# Reading the interface of a minibinder against a TY-Chap domain

The surface covered by this binder is a set of strands bordered by loops, where nonpolar side chains lie among polar and charged ones. It belongs to a TY-Chap central domain-containing protein from Cyanophyceae, and the sequence shown may be a single domain of it. The binder is a helical miniprotein of 94 residues. However believable they seem, all structures and binding effects here are computed, not measured.

Target sequence: MKFKTSAQQICYDKIEPWVADICKDQYIPPSNLPIFIVPVGSATAMIEVLPWGETESVISAWSYVVTGADITPELMRFLLEQNFDLQFGAFSLDKDGDIRFQASLVGSSCDKNELETSVNAVLKVADDYDDRIIETWGGKRASDRLA

Starting binder: MKEEEKRELEKDMKEALKKLLFKKYKDLGPDIIEKLLKIIEDVAEFIEKNNKTPKDVADFIVEKLEKIDIEDQREKSKVFYDIFAIARYYKKKL

This is the structural model for those sequences.
């Protein structure tokens, strides 16, 4: 079952034509998961619609940036300092220490400009930062994850 | 592509996915891990076809994951992402 709630489905249906326009039809909507996959170059971003109670939803746009980096105090400070300077989205670490960039939006209030801004931020940051991080702290691009 | 090269590429993909599953998803429990290992085999067979699009691969993985009891959507999306990203990488090399 693709959607747990009506609000989730409403949000997904609302944003799908915007995702298509933003990504110039270069997106993949799997049949039974409430996501859009946006493969851009070597990167892969996700736009997922999460339930939030019965009447709301969250749009979560994210990409892995680097996996397997040496998570030193200097790297953690660097990521936090970039978060201070970045206008949209933020770096985070998952429980394995893999570096993600992500943005969240309230589904019911999201318009096309907000979605486009957040999706483009995720795609741009994932592409702009991977080599910088790898050069100093190691790891692999998300696309090179297990190569 | 020679048949031997194709089989070696498939083997590399399966090994990469198995390592990822045990490193990252061991907390899902041995029953779920066993089912995910079977999905790895099914995905490897599926992507060998030349006429499979990225959407075909995504839908195949989703169909297989629907049969597994991963309750949290965010966890299911992470598992999907990891399988799809690796499969997409190796499909491009075929």
């Amino acid at each position: 079952m693709k959607f747990k709630t009506s609000a989730q489905q409403i949000c997904y249906d609302k944003i799908e034509p915007w995702v298509a326009d933003i990504c110039k039809d270069q997106y993949i909507p799997p049949s039974n998961l409430p996501i859009f996959i946006v493969p851009v170059g070597s990167a892969t971003a996700m736009i997922e619609v999460l339930p939030w109670g019965e009447t709301e939803s969250v749009i979560s746009a994210w990409s892995y940036v680097v996996t397997g980096a040496d998570i030193t105090p200097e790297l953690m400070r660097f990521l936090l300092e970039q978060n201070f300077d970045l206008q949209f989205g933020a770096f985070s670490l998952d429980k394995d220490g893999d570096i993600r960039f992500q943005a969240s939006l309230v589904g019911s209030s999201c318009d096309k400009n907000e979605l486009e801004t957040s999706v483009n931020a995720v795609l741009k940051v994932a592409d702009d930062y991977d080599d910088r991080i790898i050069e100093t702290w190691g790891g692999k691009r998300a696309s090179d994850r297990l190569a | 592509m020679k048949e031997e090269e194709k089989r070696e590429l498939e083997k590399d993909m399966k090994e990469a996915l198995k390592k990822l599953l045990f490193k990252k998803y061991k907390d899902l429990g041995p029953d779920i891990i066993e089912k995910l290992l079977k999905i790895i085999e099914d995905v490897a067979e599926f992507i060998e076809k030349n006429n499979k699009t990225p959407k075909d691969v995504a839908d195949f993985i989703v169909e297989k994951l629907e049969k597994i009891d991963i309750e949290d959507q965010r966890e299911k999306s992470k598992v999907f992402y990891d399988i799809f990203a690796i499969a997409r990488y190796y499909k491009k090399k075929l």

## Round 1: R88E

What does reversing a charge on binder helix 4 with R88E do? The swap is predicted to be harmless. Arginine rests against target P39, while glutamate finds no lasting partner, which suggests that this contact contributes little. The starting design remains the running best.

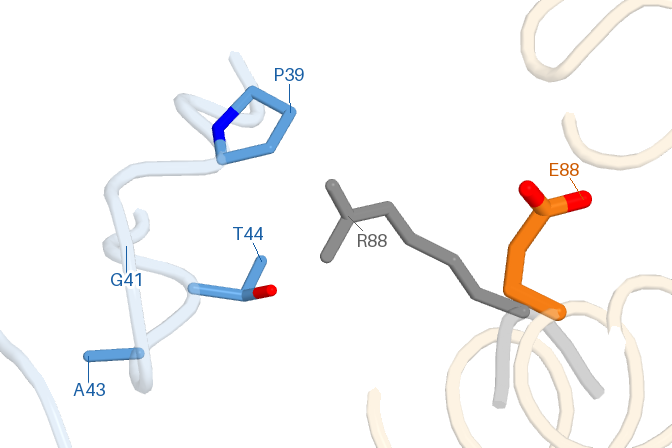
R88E beside target P39, G41, A43 and T44, with the old side chain gray, the new one orange and the target's residues blue. Dashes in these pictures mark polar contacts in a single prediction; the text goes by what most predictions agree on, which may be fewer bonds.

## Round 2: E71M+F80N+R88Q

How does the binder fare with E71M+F80N+R88Q, in helix 4 and the loop before it? The predicted effect is strongly negative, and no reliable bound arrangement emerges.

Previously, the backbone of binder E71 hydrogen-bonds to target K4, R88 touches target P39, and F80 lies against target L33, I35 and I37. A small polar asparagine on that greasy patch is a plausible culprit, but the swaps are not separated. None is kept.

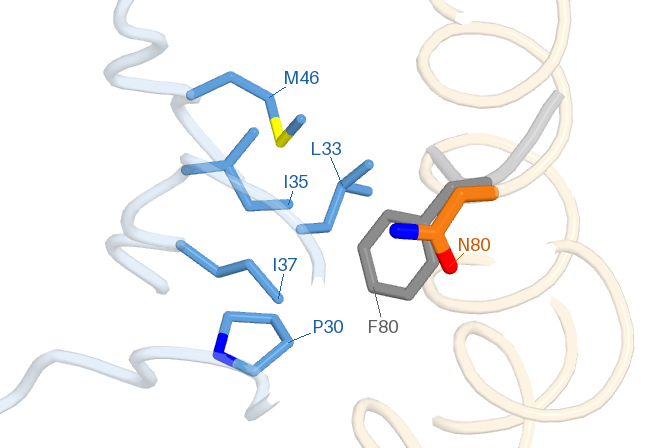
F80N, with the variant laid onto the earlier pose, near target P30, L33, I35, I37 and M46.

## Round 3: S77W

What happens when S77W enlarges a side chain on helix 4? It is computed to be highly unfavorable and is dropped. Serine hydrogen-bonds to target E48, whereas the tryptophan variant cannot be placed with confidence. Probably the helix sits too close to the target's strands here to admit a bulky ring.

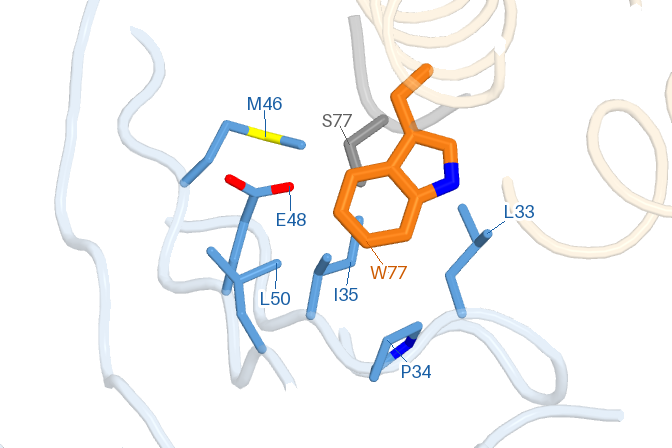
S77W among target L33, P34, I35, M46, E48 and L50.

## Round 4: D27N

Does removing a charge from helix 1 with D27N matter? The predicted effect is neutral. A salt bridge to target K95 becomes a hydrogen bond to the same lysine, so an amide appears to be an adequate partner. The running best stays as it is.

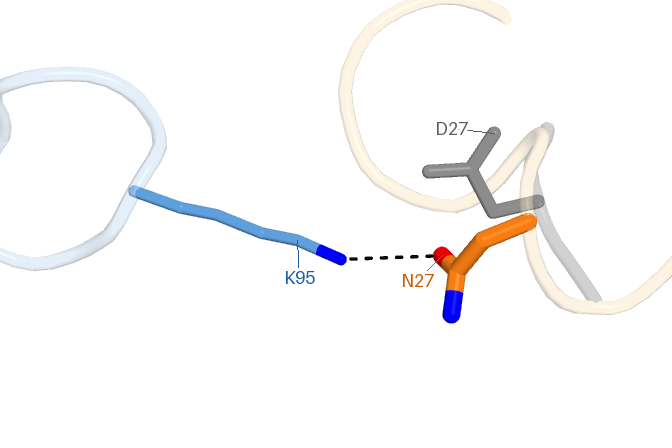
D27N next to target K95.

## Round 5: A58Q+E66G+Y89P

What comes of A58Q+E66G+Y89P, spread over helices 3 and 4? The set is predicted to be harmless, although glycine and proline often weaken helices.

Binder residue 58 moves from target P30 to I28. G66 uses its backbone to maintain a hydrogen bond with target N32, and residue 89 only grazes the target before and after. These substitute contacts may explain the tolerance, but the set is not carried forward.

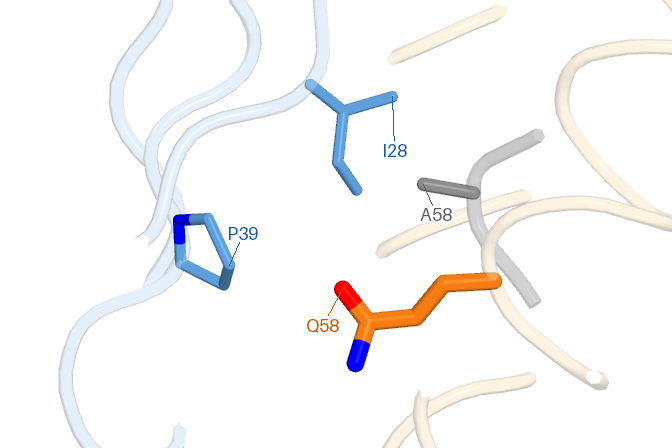
A58Q near target I28 and P39, with the old binder laid onto the new pose.

## Round 6: Q73H

How does Q73H, one polar residue for another on helix 4, turn out? It is predicted to be harmful, so glutamine stays. Q73 hydrogen-bonds to target Q8 and the backbone of V49 while nestling against P34 and L50. Histidine holds none of these steadily, perhaps because its rigid ring cannot match the reach of a flexible amide.

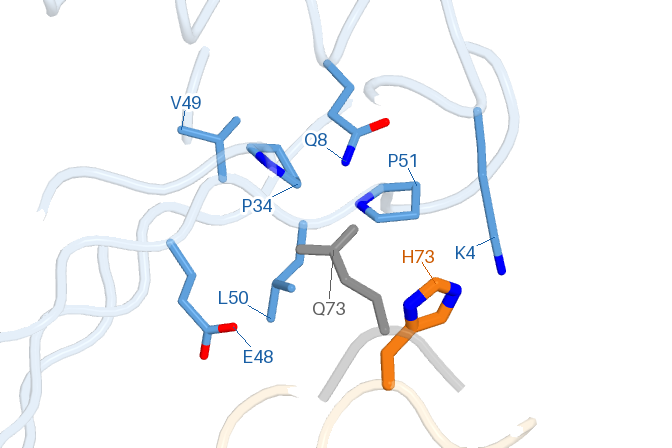
Q73H with target Q8, P34, V49 and L50 nearby.

## Round 7: K55Q

And what of K55Q, on helix 3? This swap is computed to be favorable and joins the running best. Lysine leans on target I28 and P29, whereas glutamine hydrogen-bonds to the backbone of P29. Binder F80 also gains contact with target P30. A neutral amide seems well suited to the exposed backbone of this loop.

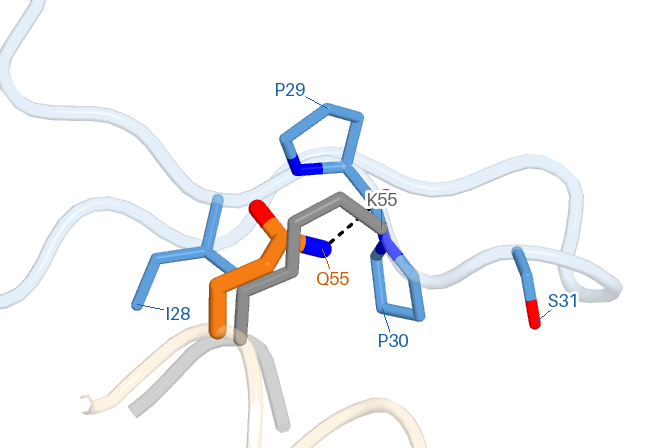
K55Q alongside target I28, P29, P30 and S31.

## Round 8: D82Y

Where does D82Y, on helix 4, leave the design? Its predicted effect is neutral, and it is not adopted. Aspartate forms a salt bridge with target R145; tyrosine instead lies against target Y64 and hydrogen-bonds to D98. The new interactions apparently just repay the loss of the old.

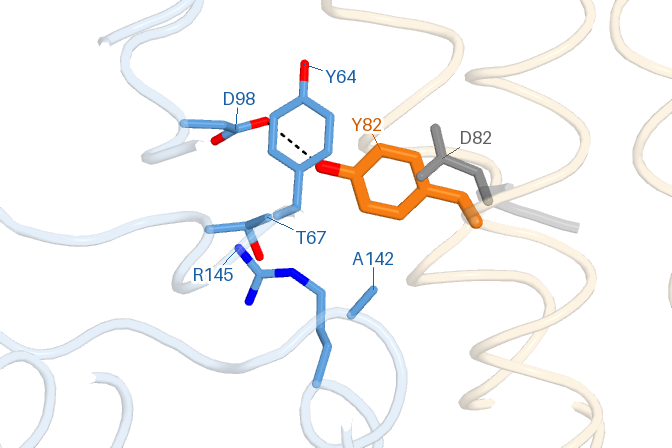
D82Y near target Y64, D98 and R145.

## Round 9: D59N

What follows when D59N turns an acid on helix 3 into an amide? The predicted effect is positive, and the running best now carries K55Q+D59N. Aspartate hydrogen-bonds to the backbone of target S31, and asparagine engages both that backbone and the side chain. Its ability to donate as well as accept may help, though aspartate reaches both in the starting design, so contacts explain the gain only partly.

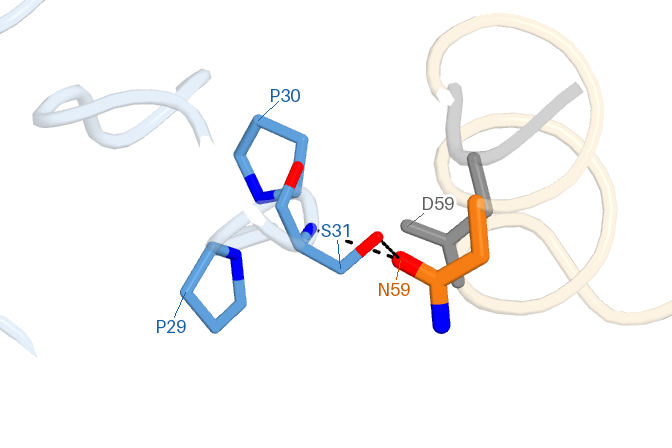
D59N beside target P29, P30 and S31.

## Round 10: V62S+F80H+Y81A

What should we expect from V62S+F80H+Y81A, which shrinks side chains on helices 3 and 4? The combination is predicted to be helpful, and all of it enters the running best.

Binder V62 simply touches target S31 and L33, while serine hydrogen-bonds to the S31 side chain and the backbone of S31 and N32. H80 retains target P30 and L33 but gives up I35 and I37. A81 retains target M46, losing tyrosine's contacts with T44, W62 and Y64. Nearby, binder E63 gains a hydrogen bond to target S31. A closer polar fit along the loop may outweigh the lost packing, but no single swap can claim the credit.

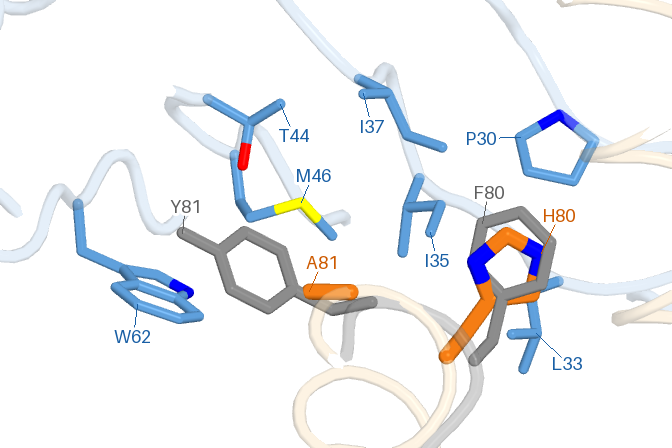
Y81A and F80H facing target P30, L33, I35, I37, T44, M46 and W62.

## Round 11: E66V

How does the design respond to E66V on helix 3? The swap is computed to be unfavorable and is set aside. Valine still touches target N32 but loses glutamate's hydrogen bonds to N32 and the backbone of M1. The glycine tolerated in round 5 still bonds to N32, so a polar link may matter more than the charge itself.

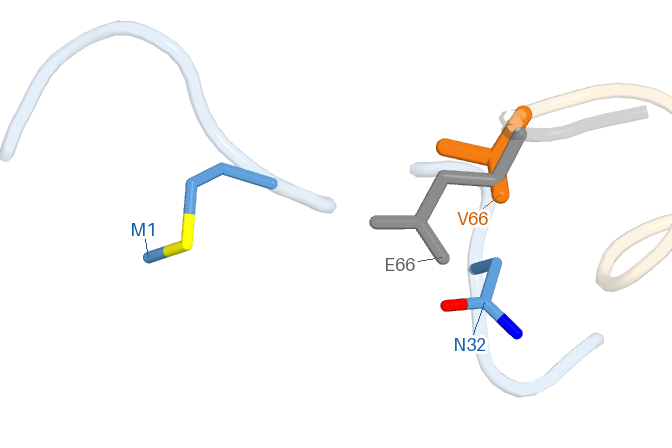
E66V next to target M1 and N32.

## Round 12: N59D+E63D+K76L

What is the net result of N59D+E63D+K76L, across helices 3 and 4? Together they are predicted to be harmless, leaving the running best unchanged.

D59 preserves asparagine's contacts with target S31, and L76 rests on target L33 as lysine does. D63 bonds to target N32 as well as S31, while binder E66 loses its bond to N32. Since this set undoes the swap of round 9, its other members may compensate, or residue 59 may matter less in its new surroundings.

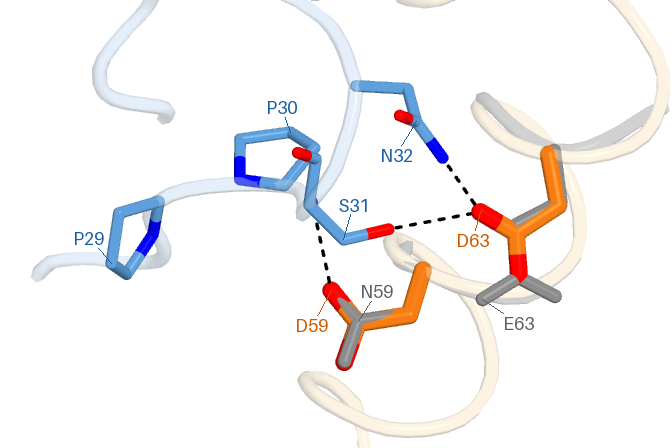
N59D and E63D along target P29, P30, S31 and N32.

## Round 13: F84E

What does F84E, an acid for an aromatic ring on helix 4, bring? It is predicted to be very harmful and is discarded. Phenylalanine covers target I28, I37 and T44, but glutamate makes no stable contact. This largely nonpolar patch probably cannot repay the cost of stripping water from a carboxylate.

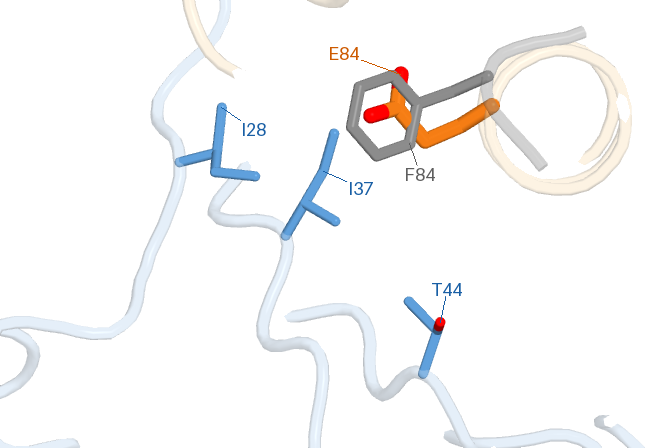
F84E opposite target I28, I37 and T44.

## Round 14: Q55Y

Back on helix 3, which way does Q55Y move the design? The predicted effect is sharply negative, so Q55 remains. Like the original lysine, tyrosine touches target I28 and P29 without bonding to the backbone. Binder A58, N59 and S62 also lose contacts with that loop, suggesting that the ring's bulk disturbs its neighbors' fit.

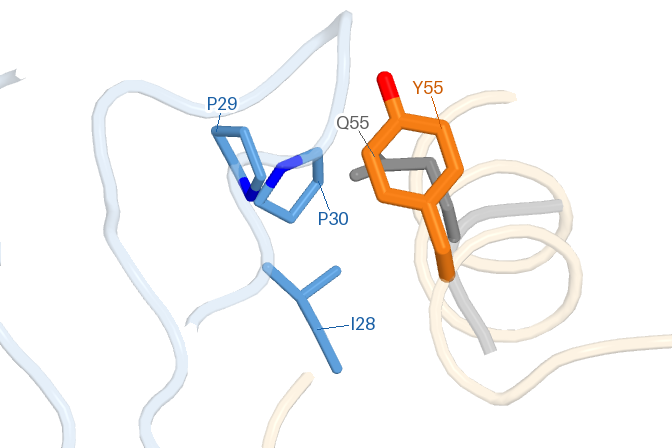
Q55Y beside target I28, P29 and P30.

## Round 15: S62T

How much difference does S62T, an extra methyl group on helix 3, make? It is computed to be highly unfavorable, and serine is retained. Threonine touches target P30 and N32 and bonds to N32 through its own backbone, but serine's bonds to S31 and the loop's backbone vanish. Binder N59 and E63 lose contacts with S31 too. The branched side chain, shaped like the earlier valine, may prevent a close approach.

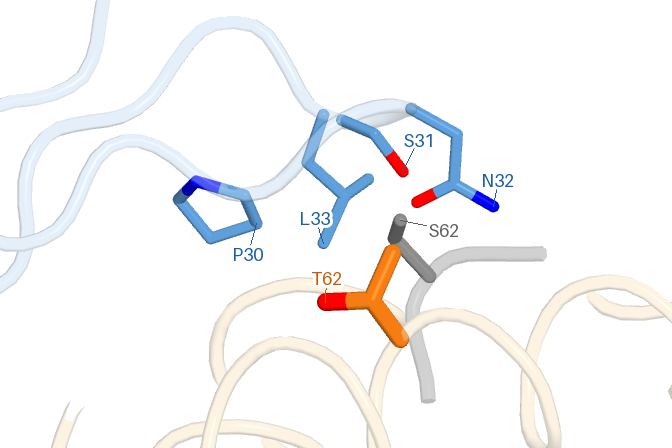
S62T amid target P30, S31, N32 and L33.

## What this target wants

The best design overall comes from round 10 and carries K55Q+D59N+V62S+F80H+Y81A. It is predicted to be far better than the start, with a confidently modelled interface.

Final binder: MKEEEKRELEKDMKEALKKLLFKKYKDLGPDIIEKLLKIIEDVAEFIEKNNKTPQDVANFISEKLEKIDIEDQREKSKVHADIFAIARYYKKKL

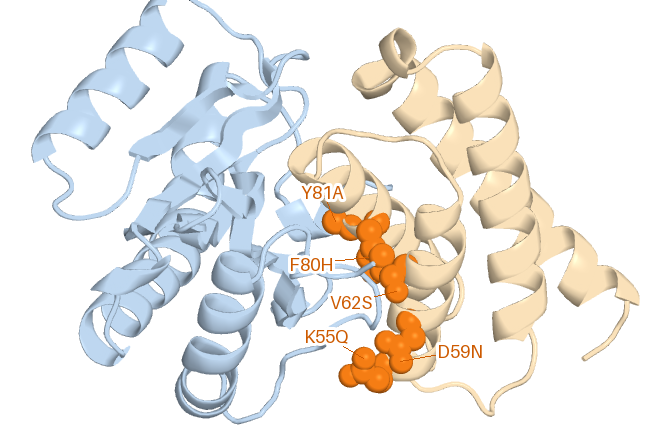
The whole final complex, with the target pale blue, the binder pale orange and side chains that differ from the start as orange spheres.

Along the target loop from P29 to N32, the predictions favor hydrogen-bonding side chains on binder helix 3: amides at 55 and 59, a small serine at 62 and glutamate at 66.

On helix 4, they favor glutamine at 73, a small polar residue at 77 facing target E48, and a nonpolar ring at 84 over target I28 and I37. Binder H80 and A81 are supported only in company with S62, while positions 27, 82 and 88 tolerate the alternatives tried.

The predictions argue against bulky rings at 55 and 77, branching at 62, valine at 66, histidine at 73, an acid at 84 and, less certainly, asparagine at 80.